The site posed a problem of mixed chemistry: a binder had to cover aromatic and aliphatic side chains on a largely helical surface while accommodating the acidic and basic residues among them. The target was an HTH cro/C1-type domain-containing protein, and the binder was a nanobody, numbered here sequentially rather than by an antibody scheme. All structures, and all judgments of stronger or weaker binding, were computed rather than measured.

Target sequence: MLNNLEEVRKEKNVSLVDMADLLGVKYQTVREKISGDSDFKFGEALAIQETFFPEYEIKFLFTRKKEEVNQ

Starting binder: EVQLVESGGGLVQPGGSLTLSCAASGFTLGDYDVAWYRQAPGKKRELVAGISSSGSTAYMDSVKGRFTISRDNAKNSVYLQMNSLRAEDTAVYYCATGYSDDGSGYDPFNFDLWGQGTLVTVSS

Here is the predicted structure of the unmutated complex.
Amino acid sequence: MLNNLEEVRKEKNVSLVDMADLLGVKYQTVREKISGDSDFKFGEALAIQETFFPEYEIKFLFTRKKEEVNQ
Amino acid sequence: EVQLVESGGGLVQPGGSLTLSCAASGFTLGDYDVAWYRQAPGKKRELVAGISSSGSTAYMDSVKGRFTISRDNAKNSVYLQMNSLRAEDTAVYYCATGYSDDGSGYDPFNFDLWGQGTLVTVSS
Repeated sequence: MLNNLEEVRKEKNVSLVDMADLLGVKYQTVREKISGDSDFKFGEALAIQETFFPEYEIKFLFTRKKEEVNQ
Repeated sequence: EVQLVESGGGLVQPGGSLTLSCAASGFTLGDYDVAWYRQAPGKKRELVAGISSSGSTAYMDSVKGRFTISRDNAKNSVYLQMNSLRAEDTAVYYCATGYSDDGSGYDPFNFDLWGQGTLVTVSS
């Protein structure tokens, strides 16, 4: 789950449909990439950050925080 | 053989400028996304800037307005123009691309082809 991206996009009212339209993919494809069933490509991440979230660093938005948690 | 080669590093005074180059051989770099990373002594490697195959760009906050990433597909190269350099920019700079023939990362930052790095030293 891309938790940071989800928090930021909801706060800024950017929908999954908005992101899908930008990338030229289906809504379900974006949902799968966010959940971790597949990944955004680096270029897709750049386009999303440049378009919707330019004030956030791309690594913050698109790194799945492994919690370091279960060690 | 397939490789990336960085060049353009050196010693520069604060406020100065350098242009880093990342030249690819053995494949068409223009088909791939490219990132510049840097690693300072005692620190983790960090993303500096990226450029997609379609020209989208991103920068870490501390370099926005000072660094510019660009691409010249005719020269099979990507560049990082670094202006207004500061001591904290001192690091080894690497270019990387997702040239993997498997394309299998779970992470958009999973780059499988890296250059050897070029040292940038900003001395006050």

In the starting model, binder D33, A35, L47, F109 and F111 all met target F42. From CDR2, S52, S56 and A58 lay against target G43, L46 and I58, respectively, and T57 made a backbone hydrogen bond with target E50. Framework residues D61 and K64 reached target E57 and P54, while Y106 and D107 of CDR3 engaged target D39. Each trial began from the best design so far, called the baseline, and substitutions were carried forward only where noted.

Trial 1 was F109->T in CDR3, where the phenyl ring lay against target F42, I58, K59 and F62. Carrying threonine, the binder was predicted to bind much less readily. No reliable complex emerged. A short, polar side chain probably could not fill the largely hydrophobic space left by the ring.

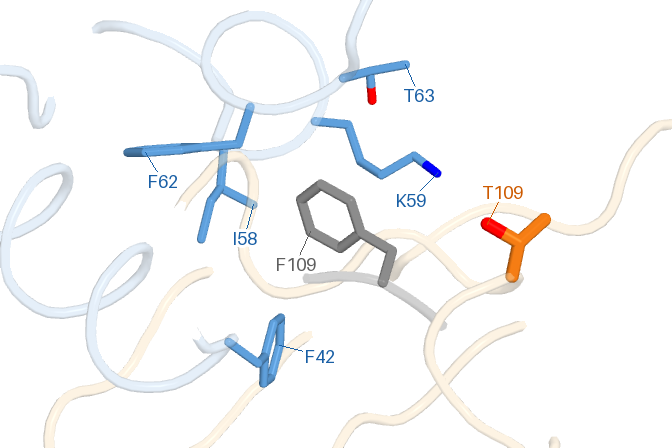
F109->T laid onto the earlier pose, with the old side chain gray, the new one orange, and target F42, I58, K59, F62 and T63 blue. Here and below, any dashes link polar atoms that lie close in one sampled model; the text counts only contacts that most of the models share.

Trial 2 combined G50->M in CDR2 with G105->A in CDR3. The first glycine grazed target F42 and L46, and the second grazed target D39. Relative to the baseline, the pair seemed to strongly disfavor complex formation in the model. The binder's placement became uncertain. Methionine may have crowded the interface, or alanine may have strained the loop.

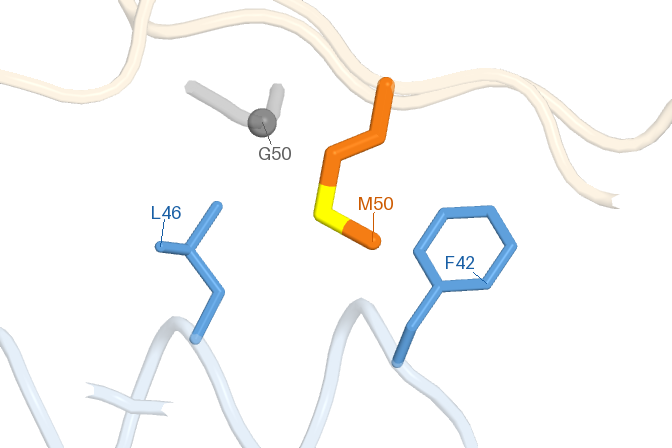
G50->M beside target F42 and L46.

Trial 3 made the substitution S56->M in CDR2, where serine rested on target L46. With methionine, the binder was expected to bind less tightly. Its contacts could not be assigned with confidence. Although methionine generally suits a neighboring leucine, this position may have needed something smaller or more polar.

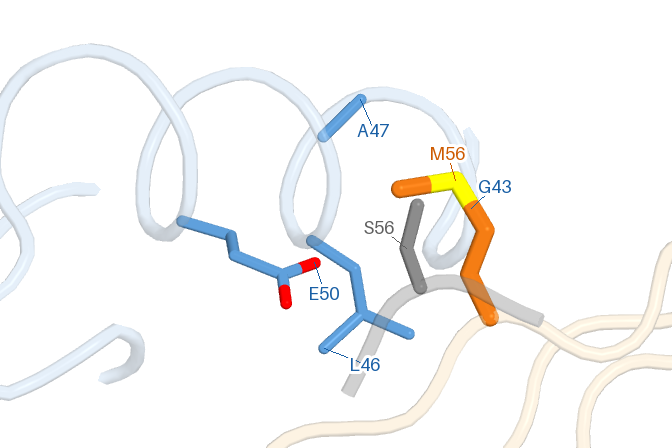
S56->M beside target G43, L46, A47 and E50.

Trial 4 was A58->V in CDR2, where the alanine methyl group met target I58. The binder was now predicted to bind far less readily. It had no well-defined position on the target. A branched side chain was plausibly too wide for the gap that alanine occupied.

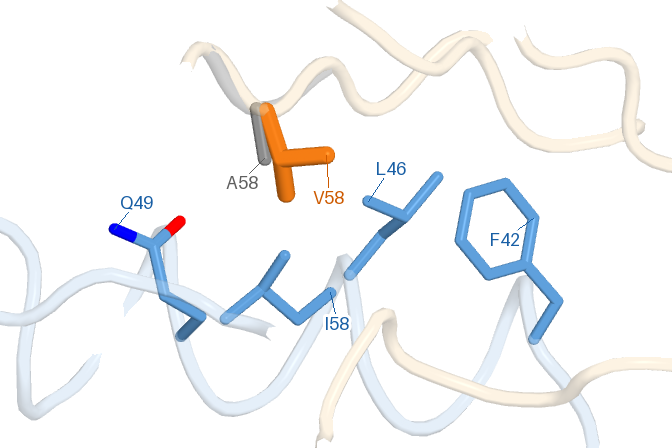
A58->V laid onto the earlier pose, with target F42, L46, Q49 and I58.

Trial 5 paired D33->E in CDR1 with S56->T. The aspartate lay against target F42 and G43 and hydrogen-bonded to the G43 backbone, while the serine touched target L46. Compared with the baseline, the pair was computed to strongly disfavor association. No dependable arrangement was found. An extra methylene could have pushed the carboxylate past its backbone partner, though threonine's added bulk could also have mattered.

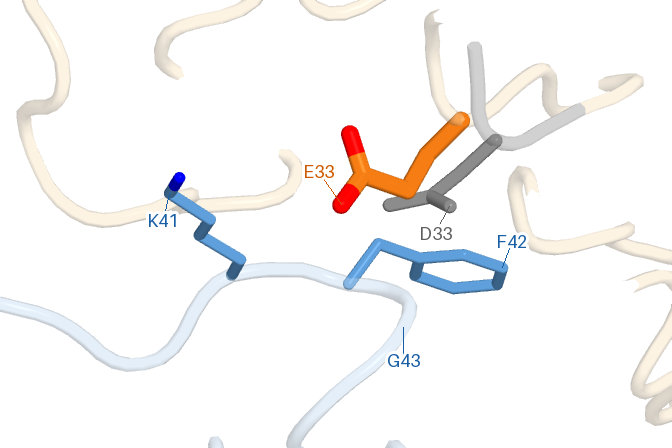
D33->E beside target K41, F42 and G43.

Trial 6 combined D33->Q with S56->T, altering the same contacts with target F42, G43 and L46. With these substitutions, the binder was expected to bind much less tightly. The interface was again unresolved. Glutamine both lengthened the side chain and removed its charge, but the threonine shared with trial 5 prevented assigning the loss to binder position 33.

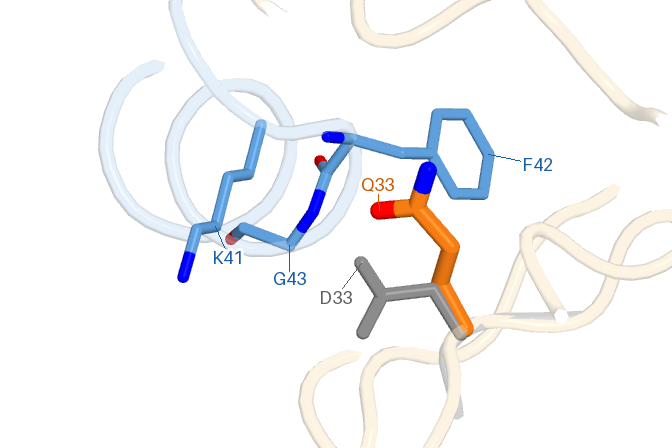
D33->Q laid onto the earlier pose, with target K41, F42 and G43.

Trial 7 was Y106->I in CDR3, where tyrosine leaned on target D39 and made a backbone hydrogen bond with it. So modified, the binder was predicted to bind far less readily. The model offered no trustworthy contacts. A backbone bond can in principle survive a substitution, so the lost ring or the effect of beta-branching on loop shape was a plausible cause.

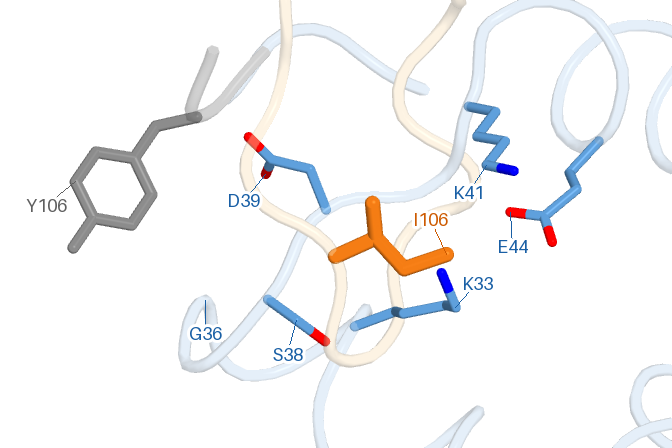
Y106->I laid onto the earlier pose, with target K33, G36, S38, D39, K41 and E44.

Trial 8 joined D33->W, next to target F42 and G43, with Y106->H, next to target D39. Against the baseline, the modelled complex seemed heavily disfavored. Its geometry was uncertain. Tryptophan put a large ring in place of a compact hydrogen-bond acceptor and may not have fitted, although histidine's share in the loss was unknown.

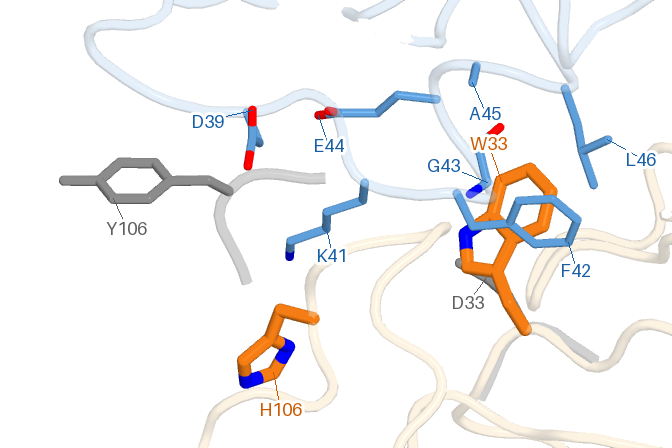
Y106->H and D33->W laid onto the earlier pose, with target D39, K41, F42, G43, E44, A45 and L46.

Trial 9 made two CDR3 substitutions, G103->S and P108->V. The glycine had no persistent target contact, and the proline only brushed target F40, K41, F42 and F62. With both changes, the binder was expected to bind more tightly, and this became the baseline. Valine settled against target F40, K41, A45 and F62, the new serine grazed target D39, and binder S52 gained contact with target L46. Fuller hydrophobic packing by valine was a reasonable explanation, but neither substitution was tested alone.

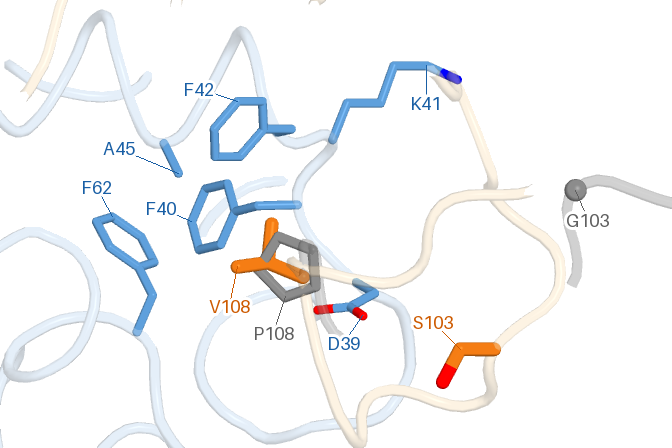
P108->V and G103->S with target D39, F40, K41, F42, A45 and F62.

Trial 10 combined S52->L in CDR2 with S100->R in CDR3. The first serine sat against target G43 and L46, and the second lightly touched target K41. The resulting binder was predicted to bind much less readily. It could not be placed reliably. Leucine may have been too large for the close approach to the helix, and arginine may have repelled the target lysine.

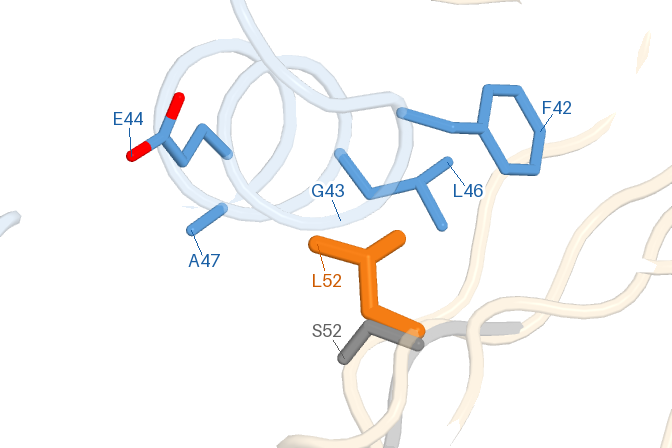
S52->L laid onto the earlier pose, with target F42, G43, E44, L46 and A47.

Trial 11 was A58->I, at the binder alanine facing target I58. Relative to the baseline, it was predicted to strongly disfavor complex formation. The new isoleucine reached both L46 and I58 of the target, but the binder shifted: its D33 no longer rested against target G43, and its S52 lost its packing with target G43 and L46. As with valine, added bulk probably wedged the surfaces apart, so that a local gain cost contacts elsewhere.

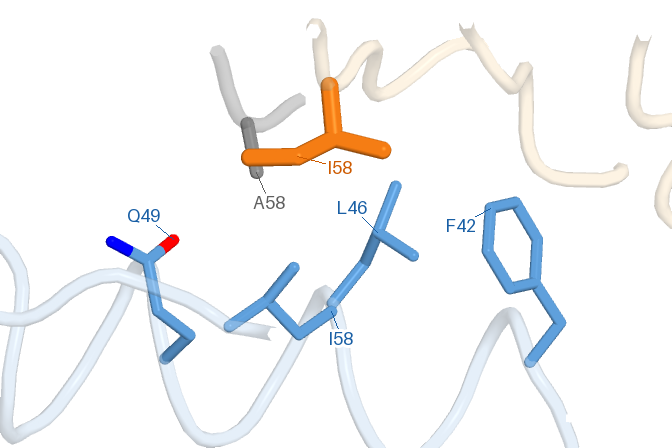
Binder A58->I beside target F42, L46, Q49 and I58.

Trial 12 paired S100->D with S103->A in CDR3, where the serines had made glancing contact with target K41 and D39, respectively. With this pair, the binder was expected to bind more tightly, and both entered the baseline. Neither new residue touched the target consistently, so direct contacts did not explain the gain. Longer-range attraction to target K41 or a change in loop preference was possible.

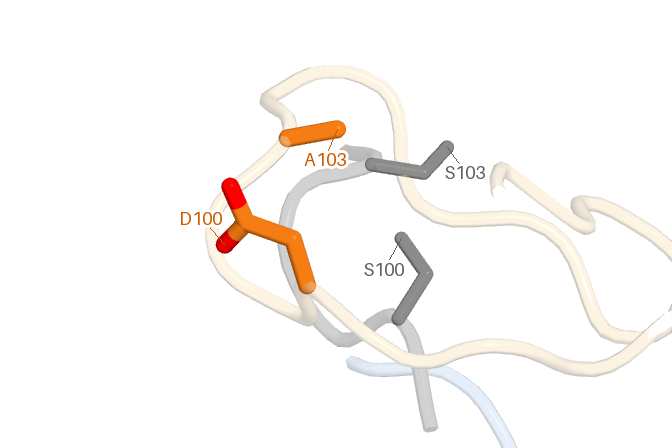
S103->A and S100->D, with the old binder laid onto the new pose and no target residue near enough to draw.

Trial 13 combined Y106->D with F109->H. The tyrosine by then only skimmed target D39, while the phenylalanine still met target F42, I58, K59 and F62. The binder was now predicted to bind far less readily. No clear binding mode remained. Histidine was probably too polar for that hydrophobic cluster, and the new aspartate could have been repelled by target D39.

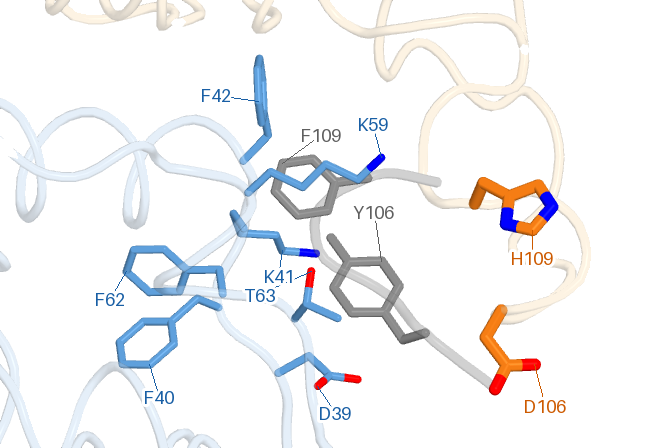
F109->H and Y106->D laid onto the earlier pose, with target D39, F40, K41, F42, K59, F62 and T63.

Trial 14 made S56->T and V108->R. In this baseline, the serine touched target L46 and hydrogen-bonded to target E50, and the valine lay against target F40 and F62. The pair seemed to strongly disfavor formation of the modelled complex. New contacts were indeterminate. A long, charged arginine could have disrupted valine's nonpolar site, but threonine had appeared in two other large losses and was also suspect.

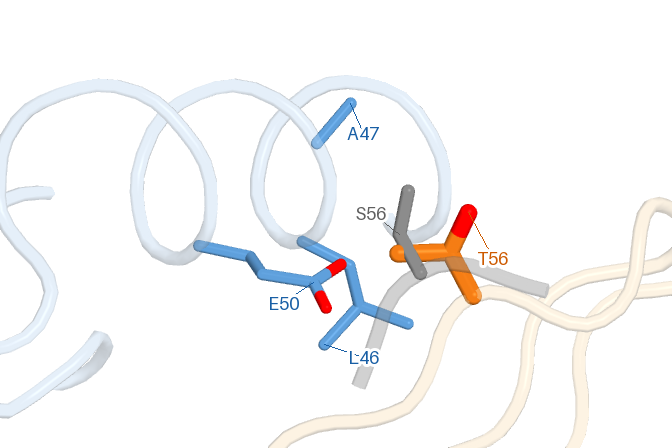
S56->T beside target L46, A47 and E50.

Trial 15 was S52->L alone, at the serine adjoining target G43 and L46. With leucine, the binder was expected to bind much less tightly. The complex was poorly defined. This substitution was therefore damaging even without the arginine of trial 10, probably because a helix surface exposed at a glycine invites a close approach that only a small side chain permits.

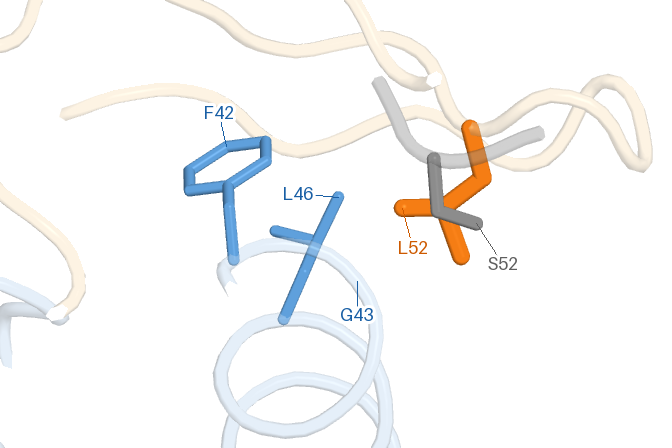
S52->L beside target F42, G43 and L46.

Trial 16 was D33->N, at the aspartate that touched target F42 and hydrogen-bonded to the backbone of target G43. Bearing asparagine, the binder was predicted to bind far less readily. No convincing interface formed. Because asparagine is nearly the same size, the result pointed to the carboxylate itself, perhaps as a stronger acceptor for the backbone NH. The earlier replacements had all removed or displaced that group.

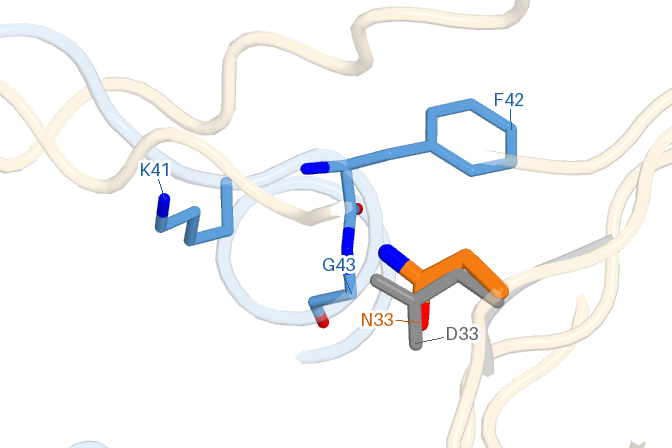
D33->N laid onto the earlier pose, with target K41, F42 and G43.

Trial 17 was G50->K, at the CDR2 glycine in marginal contact with target F42 and L46. Relative to the baseline, it was computed to strongly disfavor complex formation. The binder's orientation was unsettled. Burying a charge there would be costly, but lack of room was the simpler inference, since it also fitted the methionine variant.

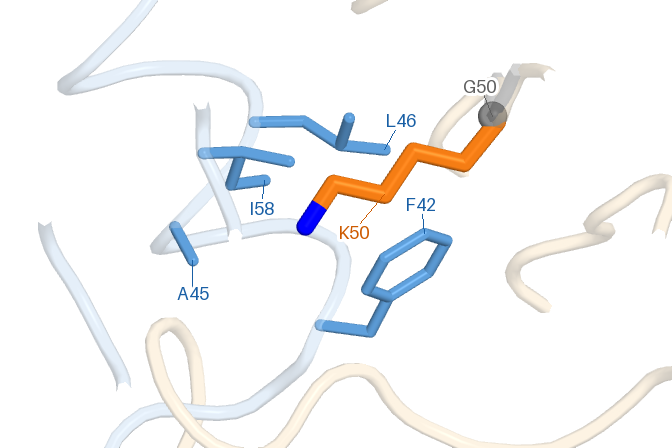
G50->K laid onto the earlier pose, with target F42, A45, L46 and I58.

Trial 18 was G98->D in CDR3, at a glycine with no lasting target contact. With aspartate, the binder was expected to bind more tightly, and the substitution joined the baseline. The aspartate made no stable contact either, leaving the gain unexplained by the interface. It may have restricted the loop's flexibility or improved its charge balance with the target.

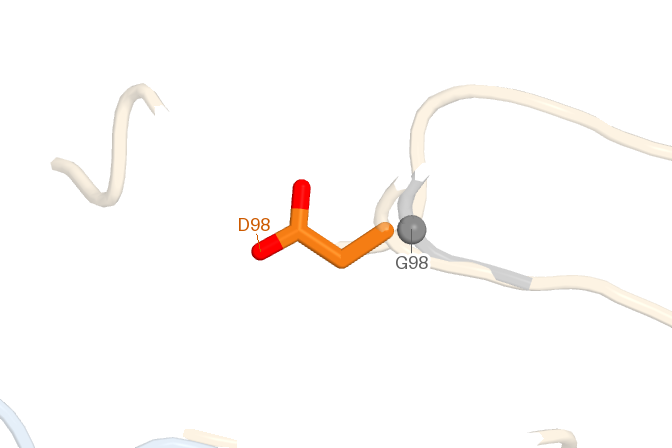
G98->D, with no target residue near enough to draw.

Trial 19 combined D33->L, at the contact with target F42 and G43, and F109->R, at the contact with target F42, I58, K59 and F62. The binder was predicted to bind much less readily, and the baseline stood. No credible bound structure resulted. Leucine could not accept a side-chain hydrogen bond, and arginine brought positive charge to a mostly nonpolar site beside a lysine, so either could have been responsible.

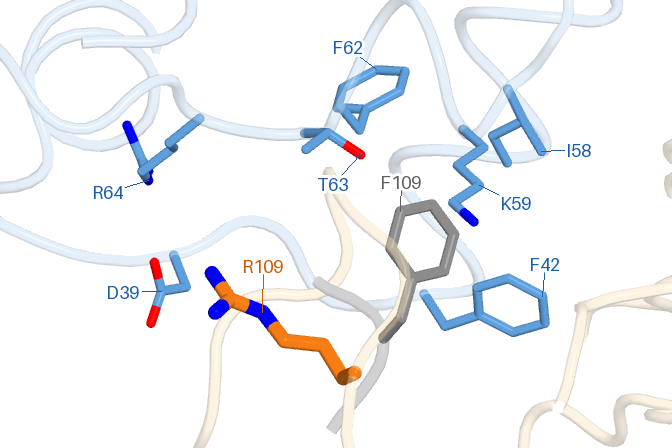
F109->R laid onto the earlier pose, with target D39, F42, I58, K59, F62, T63 and R64.

The best design overall came from trial 18. It differed from the start by G98->D, S100->D, G103->A and P108->V, all in CDR3, and was predicted to bind far better, with a confidently modelled interface.

Final binder: EVQLVESGGGLVQPGGSLTLSCAASGFTLGDYDVAWYRQAPGKKRELVAGISSSGSTAYMDSVKGRFTISRDNAKNSVYLQMNSLRAEDTAVYYCATDYDDDASGYDVFNFDLWGQGTLVTVSS

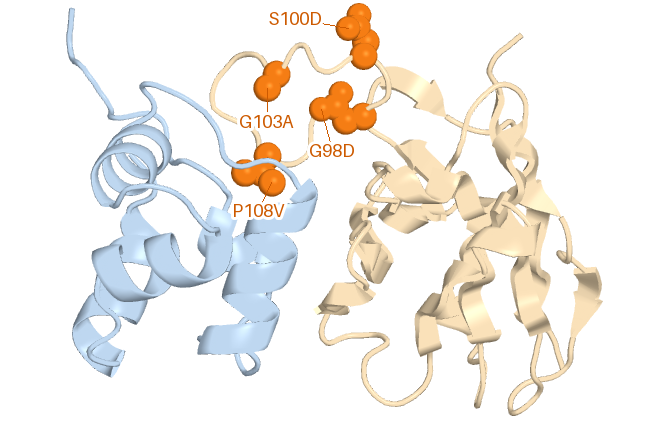
The whole final complex, with the target pale blue, the binder pale orange, and side chains that differ from the start as orange spheres.

The predictions favored a binder that covered the target's phenylalanines with nonpolar side chains. Binder F109 supplied an aromatic ring against target F42, I58, K59 and F62, binder V108 met target F40, F42 and F62, and binder A35 and F111 completed the cover of target F42. Beside this core, binder position 33 favored aspartate, bonded to the backbone of target G43, over even its amide counterpart. Tyrosine remained the preferred residue at binder position 106, where it ended up against target G36 and R64.

In CDR2, the predictions favored the small residues G50, S52, S56 and A58, facing target F42, G43, L46 and I58. Polar contacts completed the final interface: binder S56 and T57 bonded to target E50, binder D61 and K64 bonded to target E57 and P54, and binder D101 formed a salt bridge with target K41, though of these only S56 was varied. The changes to avoid were added bulk at the small CDR2 positions, replacement of binder D33, and polar or charged residues in place of binder F109. Room for predicted improvement lay in CDR3, where the favored designs carried aspartates at 98 and 100 and alanine at 103, none in steady contact with the target.